The target is an OB-fold protein from Pseudomonadota. Its binding site combines aromatic and aliphatic side chains on the strands with surrounding loops that carry both nonpolar and charged residues.

Target sequence: MSGDTLLPFAEGIFTGDGTITELVGSLCTACGAQHFPARTHCPDDMTETETVNLGGSGTLYSATVIRTKPPFGLPAPYAVGYVDLDAHPLRIFMLLDPAHTEDFRIGMPLDLRSGALGVGLGGEPCIRPYFTPALKD

Our binder is a nanobody, and it starts as: QVQLAESGGGLVQPGGSLRLSCSASGGDFIIEDAGWYRQAPGKQRELVASILGPFGTRTNYADSVKGRFTISRDNVEKRVYLEMNNLKPEDTAVYYCNAVVLFADYWGQGTQVTVSS

Folding the sequences together gives this model.
Amino acid sequence: MSGDTLLPFAEGIFTGDGTITELVGSLCTACGAQHFPARTHCPDDMTETETVNLGGSGTLYSATVIRTKPPFGLPAPYAVGYVDLDAHPLRIFMLLDPAHTEDFRIGMPLDLRSGALGVGLGGEPCIRPYFTPALKD
Amino acid sequence: QVQLAESGGGLVQPGGSLRLSCSASGGDFIIEDAGWYRQAPGKQRELVASILGPFGTRTNYADSVKGRFTISRDNVEKRVYLEMNNLKPEDTAVYYCNAVVLFADYWGQGTQVTVSS
């Protein structure tokens, strides 16, 4: 990959083939609890976990706009929020699409996307996942 | 960039108490999940306590520390605490703060806790 191709901001957070972006989480092998981002040990029973694919669709539960001092070269303002995943019984805290920072509403259907956004830990441009309002059709 | 710094470690006698603090810096962000881990010489790092979600609604503890340790957080100051009471020699370890920020785990450099007569 030349300097024209951006890399994910971190490994182990999401996957995708350019068409579909999906999150990677963890599954407790003892109690079945799931978490995002992946936890190496289950918070309920301290059992080591396995990775699990959490999909890429959800429903907005809440949103918060952060207006100053964004980390990682994110725009100001940027939005984060809780998303209820459609295919897993899990509510996660996620980055929301900066193009729609002021447009999110509770109950809105969301699709996961990835694209160039902010910088990685070394300061390099990178790909980040974010939830965006789902397209109708 | 996001950084975590632990403080409050030290030398303490058995039965004593310590309060560990973890400060997060590097911008305006919300700490999602947080936890304390420890690693004794020759052993793997183990989870000691965790507090889940930005609003701190669920805590969990290793069996070896239940009833003696308490995790808490201050979201405004971006701090995570571990109150350690009735300390025992087997609690001797380097204690590490862990926090999730924007989907990634961050770790402090660790603070030494030594419980000895």

Numbering runs sequentially along each chain, without an antibody scheme. Every structure and binding effect we discuss comes from computation, not experiment. Each variant is compared with the working design, the best so far. Swapped residues are always the binder's, and the partners they touch are the target's.

## Position 33

We begin in CDR1 with D33N, which removes the charge from an aspartate that only grazes target R39. Predicted affinity is essentially unchanged. The asparagine finds no lasting partner, suggesting that this charge contributes little in the starting pose.

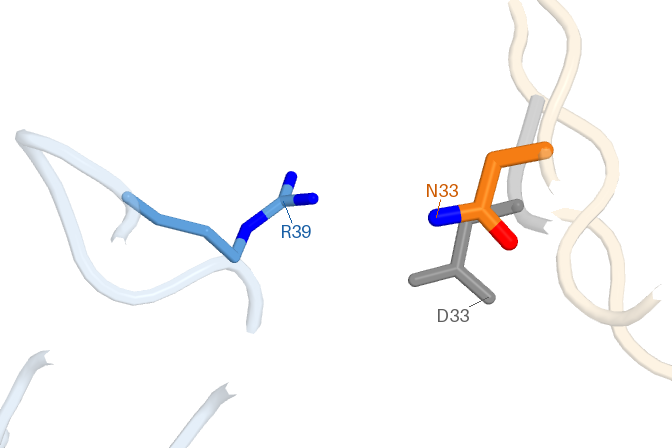
D33N near target R39, with the old side chain gray, the new one orange and target residues blue. Throughout, dashed lines are the polar contacts of just the one model drawn; some don't hold up in repeat predictions, and the text doesn't count them.

## Position 30

I30L reshapes a CDR1 side chain that rests against target I66 and F93. The variant is predicted to bind about as tightly as before. Leucine keeps F93 and lets go of I66, so that contact seems dispensable.

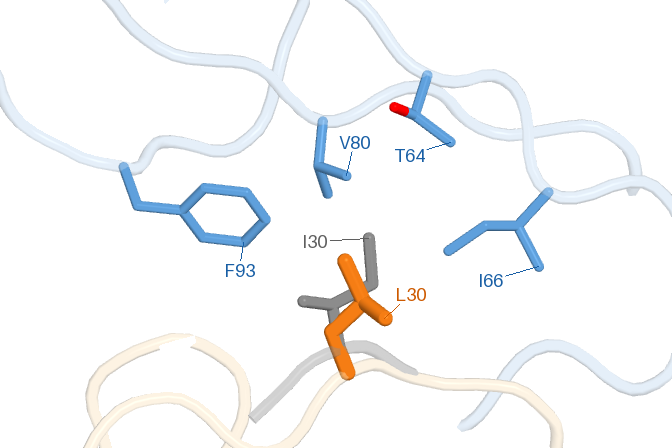
I30L with target T64, I66, V80 and F93.

## Positions 102 and 103

Now to CDR3, with L102I/F103W. L102 touches target F72, while F103 sits among F9, I13, F36, M94 and L95. The pair is computed to be roughly neutral. Isoleucine keeps F72, and tryptophan retains the old partners, adds P37 and P129, and hydrogen-bonds to the F93 backbone. Extra contact evidently need not bring a gain.

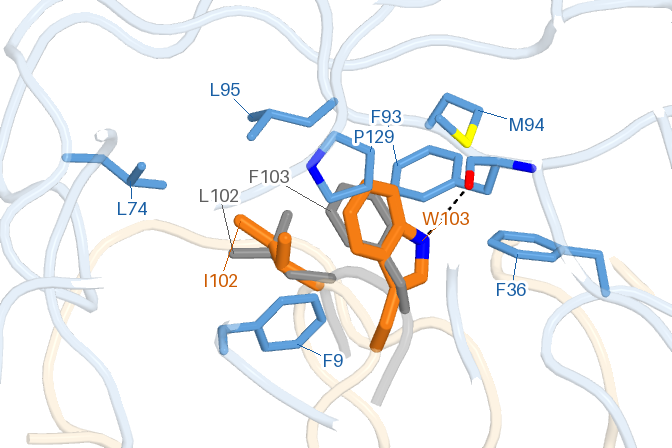
L102I/F103W with target F9, F36, L74, F93, M94, L95 and P129.

## Positions 50 and 102

S50G/L102D removes a CDR2 serine that brushes target P43 and puts a charge where leucine meets F72. Predicted affinity falls, and the model cannot place the binder reliably. Aspartate is probably a poor match for these nonpolar surroundings, though the glycine may contribute.

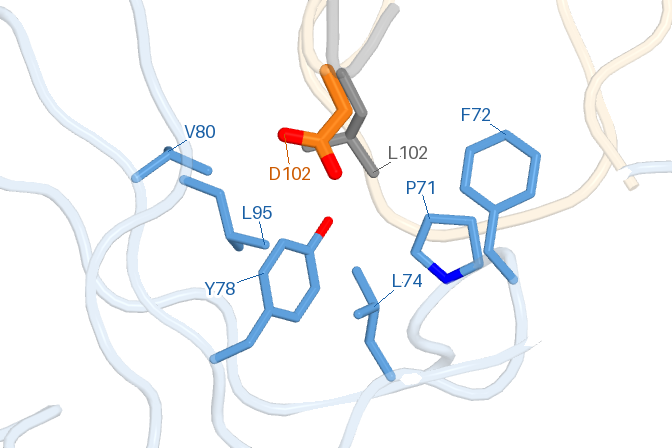
L102D, laid onto the earlier design's pose, with target P71, F72, L74, Y78, V80 and L95.

## Positions 98 and 102

N98L/L102F changes a CDR3 asparagine with no regular target partner, along with that same leucine against F72. This variant is predicted to bind more weakly, and its pose is uncertain. A rigid ring may fit badly at 102, but we cannot separate the two swaps.

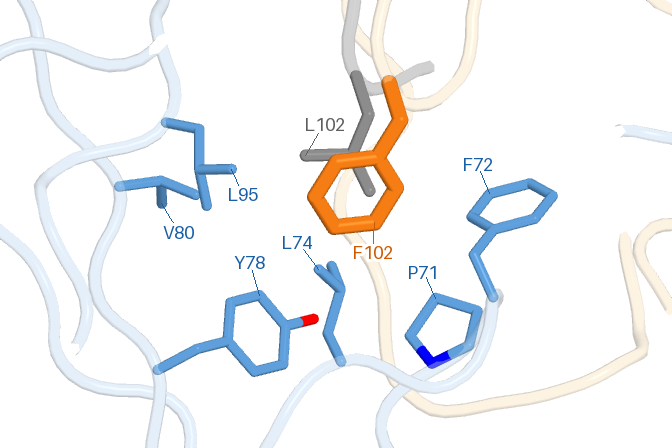
L102F with target P71, F72, L74, Y78, V80 and L95.

## Positions 30 and 103

I30L/F103E revisits the isoleucine on target I66 and F93, and puts an acid in place of the ring among F9, I13, F36, M94 and L95. Predicted affinity rises sharply, and this becomes the working design.

L30 has no stable contact here. E103 lies against F36 and M94 and hydrogen-bonds to the L95 backbone, while binder Y37 and L47 now reach target H41. Since I30L alone was neutral, glutamate is the likelier cause. Its methylenes can pack while its carboxylate accepts a hydrogen bond, and target R128 offers a positive charge nearby.

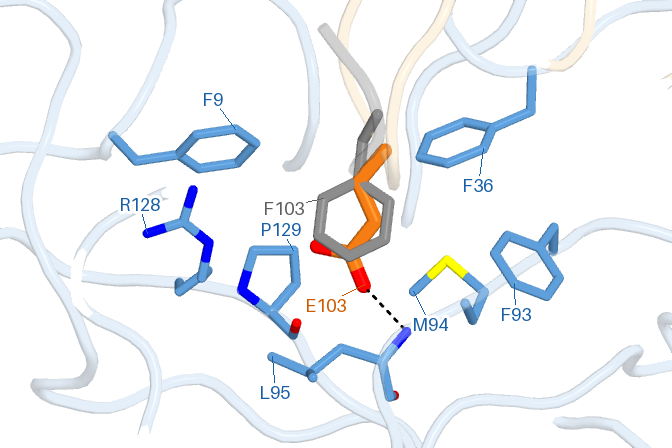
F103E with target F9, F36, F93, M94, L95, R128 and P129.

## Position 102

Next comes L102D by itself. In the working design, the leucine nestles against target F72, F93, M94 and L95. The swap is computed to be strongly unfavorable, and no dependable pose emerges. The likely reason is that burying a carboxylate here costs it its water and sacrifices the leucine's packing.

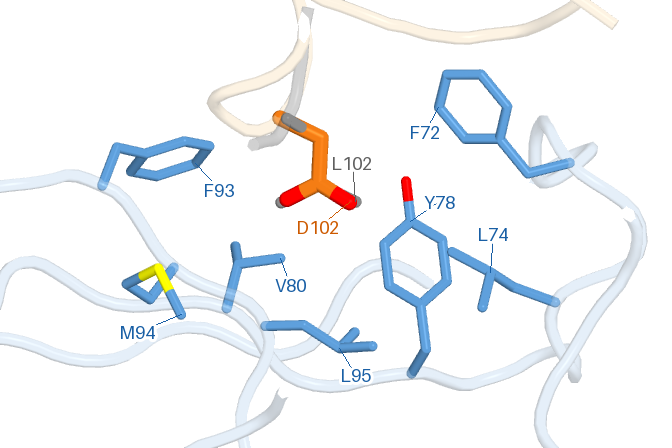
L102D, laid onto the earlier design's pose, with target F72, L74, Y78, V80, F93, M94 and L95.

## Position 106

Y106F takes the hydroxyl off a CDR3 ring that leans on target F72 and L121. The variant is predicted to bind more tightly, so we carry it forward. Phenylalanine keeps both partners, and elsewhere the backbone of binder G53 gains a hydrogen bond to target Y82. Plausibly, this greasy patch prefers a ring with no polar group to satisfy.

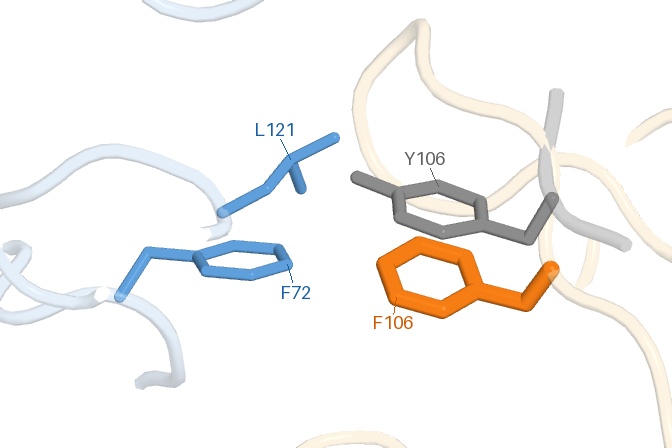
Y106F with target F72 and L121.

## Position 53

G53S adds a side chain to that CDR2 glycine, whose backbone bonds to target Y82. Predicted affinity falls steeply. Serine makes no persistent contact, binder P54 leaves target F93, and binder F55 loses its backbone bond to Y82. The loop may need a shape that glycine adopts most easily.

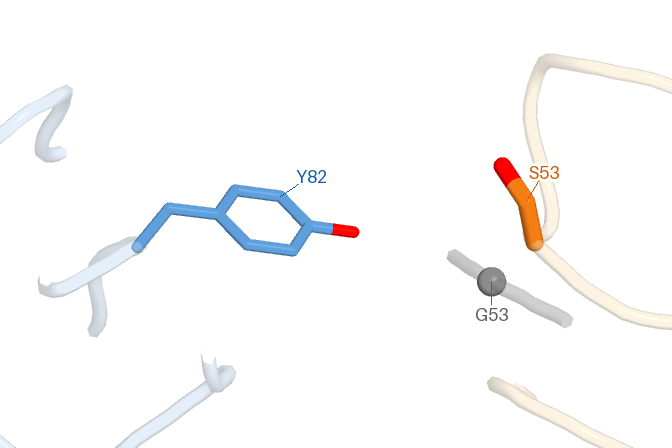
G53S with target Y82.

## Positions 52 and 53

L52T/G53S pairs that serine with a swap next door, where leucine skims target H35 and glycine bonds to Y82. Again the variant is predicted to bind much more weakly. Threonine reaches target P43, but the same neighboring contacts disappear. G53S alone is enough to account for the loss.

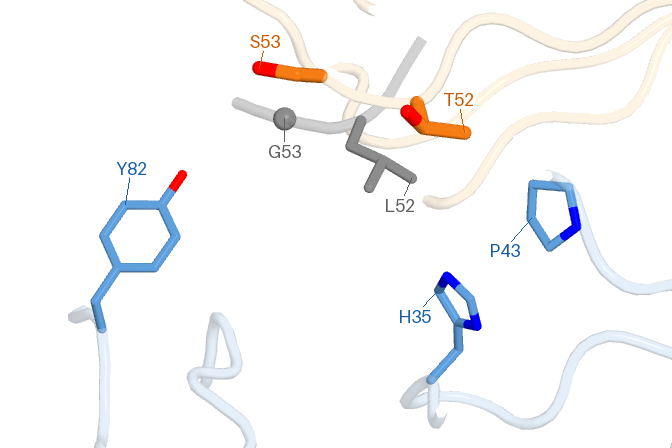
L52T/G53S with target H35, P43 and Y82.

## A longer side chain at 53

G53E puts glutamate on the backbone that bonds to target Y82. This is computed to be unfavorable, though less so than serine. Glutamate rests against Y82, perhaps partly compensating, but the backbone bond is gone. Two quite different replacements now point to a preference for glycine.

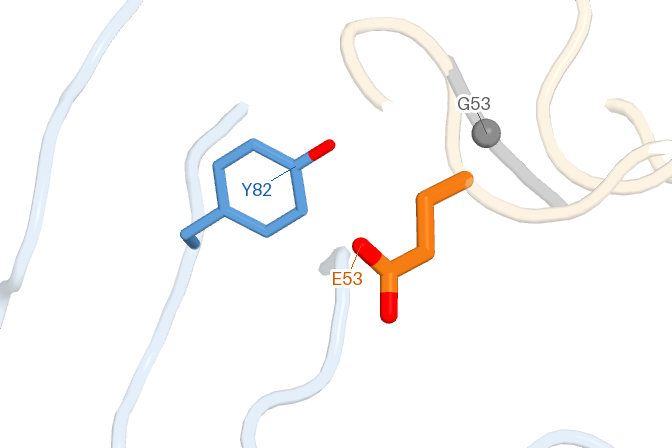
G53E with target Y82.

## Positions 52 and 105

L52T/D105N changes the leucine that skims target H35 and a CDR3 aspartate that forms a salt bridge with R39. Predicted affinity rises, and both swaps enter the working design.

T52 meets target P43, N105 hydrogen-bonds to the A38 backbone, and binder V100 settles against R39. A closer fit to this target loop may explain the gain, though neither swap is tested alone. Binder G53 loses its bond to Y82 here, so that bond is unlikely to be the whole reason glycine matters.

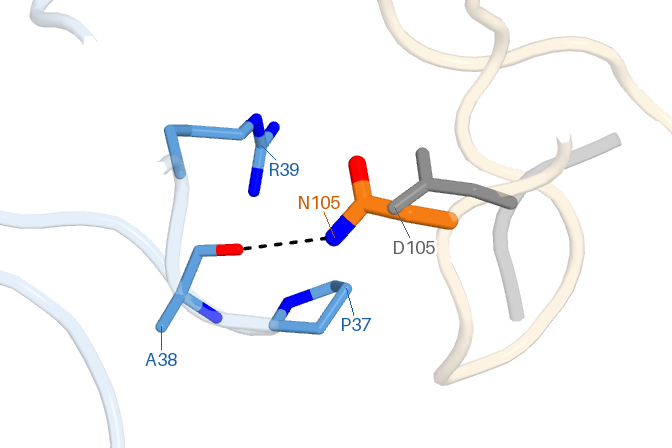
D105N with target P37, A38 and R39.

## Positions 27 and 100

G27W/V100D enlarges a CDR1 glycine at the edge of target K69 and charges a CDR3 valine lying against P37 and R39. The combination is computed to be unfavorable. Tryptophan reaches P71 and aspartate forms a salt bridge with R39, but binder D28 loses its hydrogen bonds to target T68 and K69, and binder V101 leaves F72. Those losses may outweigh the additions, and either swap could be responsible.

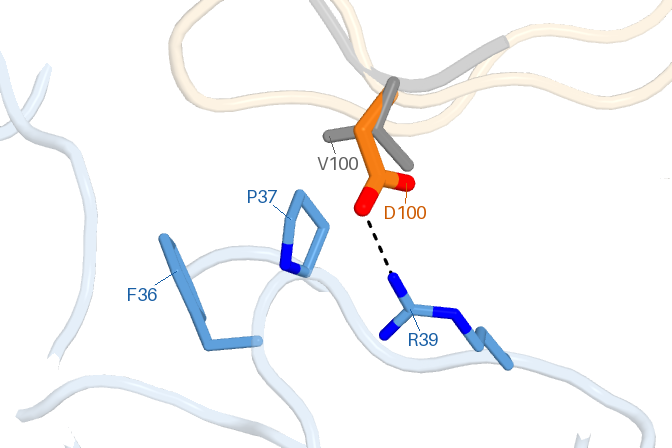
V100D with target F36, P37 and R39.

## Positions 50 and 105

S50H/N105K replaces two residues that hydrogen-bond to the target backbone, serine at P43 and asparagine at A38. Predicted affinity holds about level. Lysine keeps the A38 bond, while histidine stays against P43 and bonds to R39 instead. Binder D33 loses a salt bridge with R39, so gains and losses may cancel.

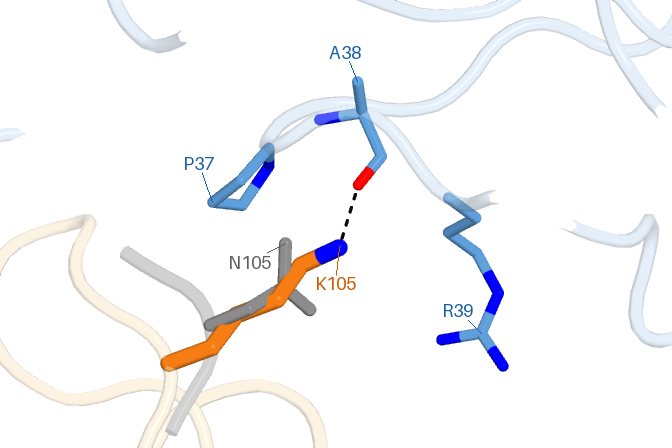
N105K with target P37, A38 and R39.

## Positions 28 and 30

D28E/L30I lengthens the aspartate that hydrogen-bonds to target T68 and K69, and restores isoleucine where leucine now touches F93. The computed effect is negligible. E28 merely rests against K69, and I30 has no consistent partner. This part of CDR1 appears forgiving, so the D28 bonds alone probably do not explain the G27W/V100D result.

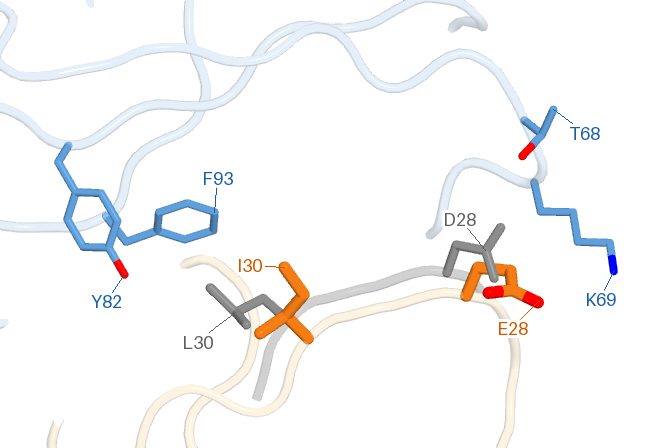
D28E/L30I with target T68, K69, Y82 and F93.

## Positions 32 and 103

E32L/E103Y replaces two glutamates. E32, in CDR1, touches target F93. E103 lies against F36 and M94, bonds to the L95 backbone and by now forms a salt bridge with R128. The variant is predicted to bind more weakly.

Leucine keeps F93. Tyrosine spreads across the nonpolar pocket and hydrogen-bonds to R128, but gives up the salt bridge and the backbone bond. That fits a preference for glutamate over rings at 103, although E32L may share the blame.

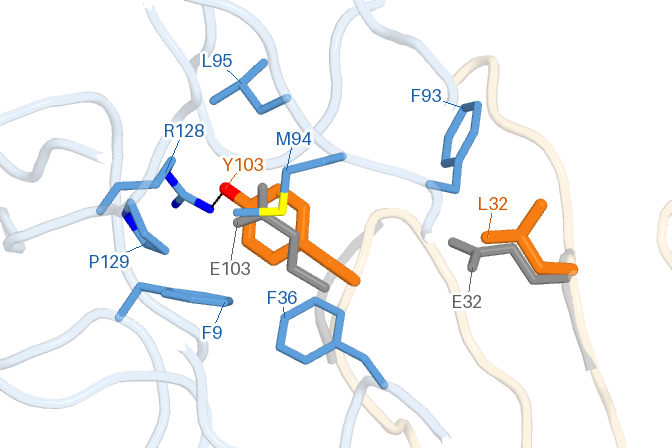
E32L/E103Y with target F9, F36, F93, M94, L95, R128 and P129.

## What this target wants

The best design overall carries I30L/L52T/F103E/D105N/Y106F. It is predicted to bind far more tightly than the start, with a confidently modelled interface.

Its sequence is: QVQLAESGGGLVQPGGSLRLSCSASGGDFLIEDAGWYRQAPGKQRELVASITGPFGTRTNYADSVKGRFTISRDNVEKRVYLEMNNLKPEDTAVYYCNAVVLEANFWGQGTQVTVSS

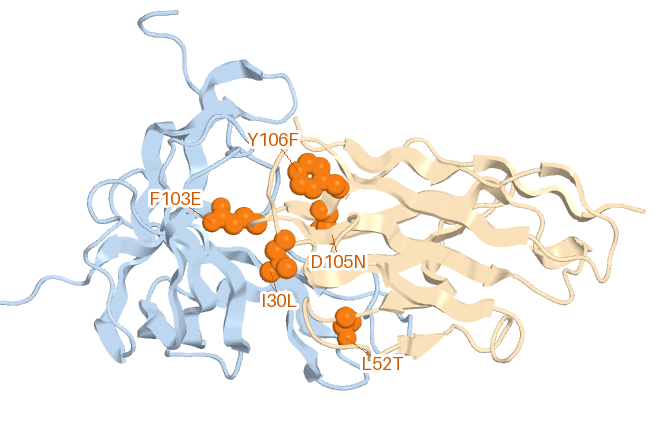
The final complex, with the target pale blue, the binder pale orange and side chains that differ from the start as orange spheres.

The predictions favor an interface centered on CDR3. They call for an aliphatic residue such as leucine at binder position 102, against target V80, F93, M94 and L95. Beside it, they favor glutamate at 103, reaching the target's L95 backbone and R128. At 106 they prefer phenylalanine to tyrosine, against target F72 and L121.

In CDR2, they favor glycine at 53. Threonine at 52, against target P43, and asparagine at 105, bonding to the target's A38 backbone, are supported as a pair. Binder positions 28 and 30 tolerate conservative swaps.

Above all, the predictions argue against aspartate at 102 and a side chain at 53. Be cautious, too, about adding bulk just to gain contacts: no variant that introduces a large aromatic ring improves predicted affinity.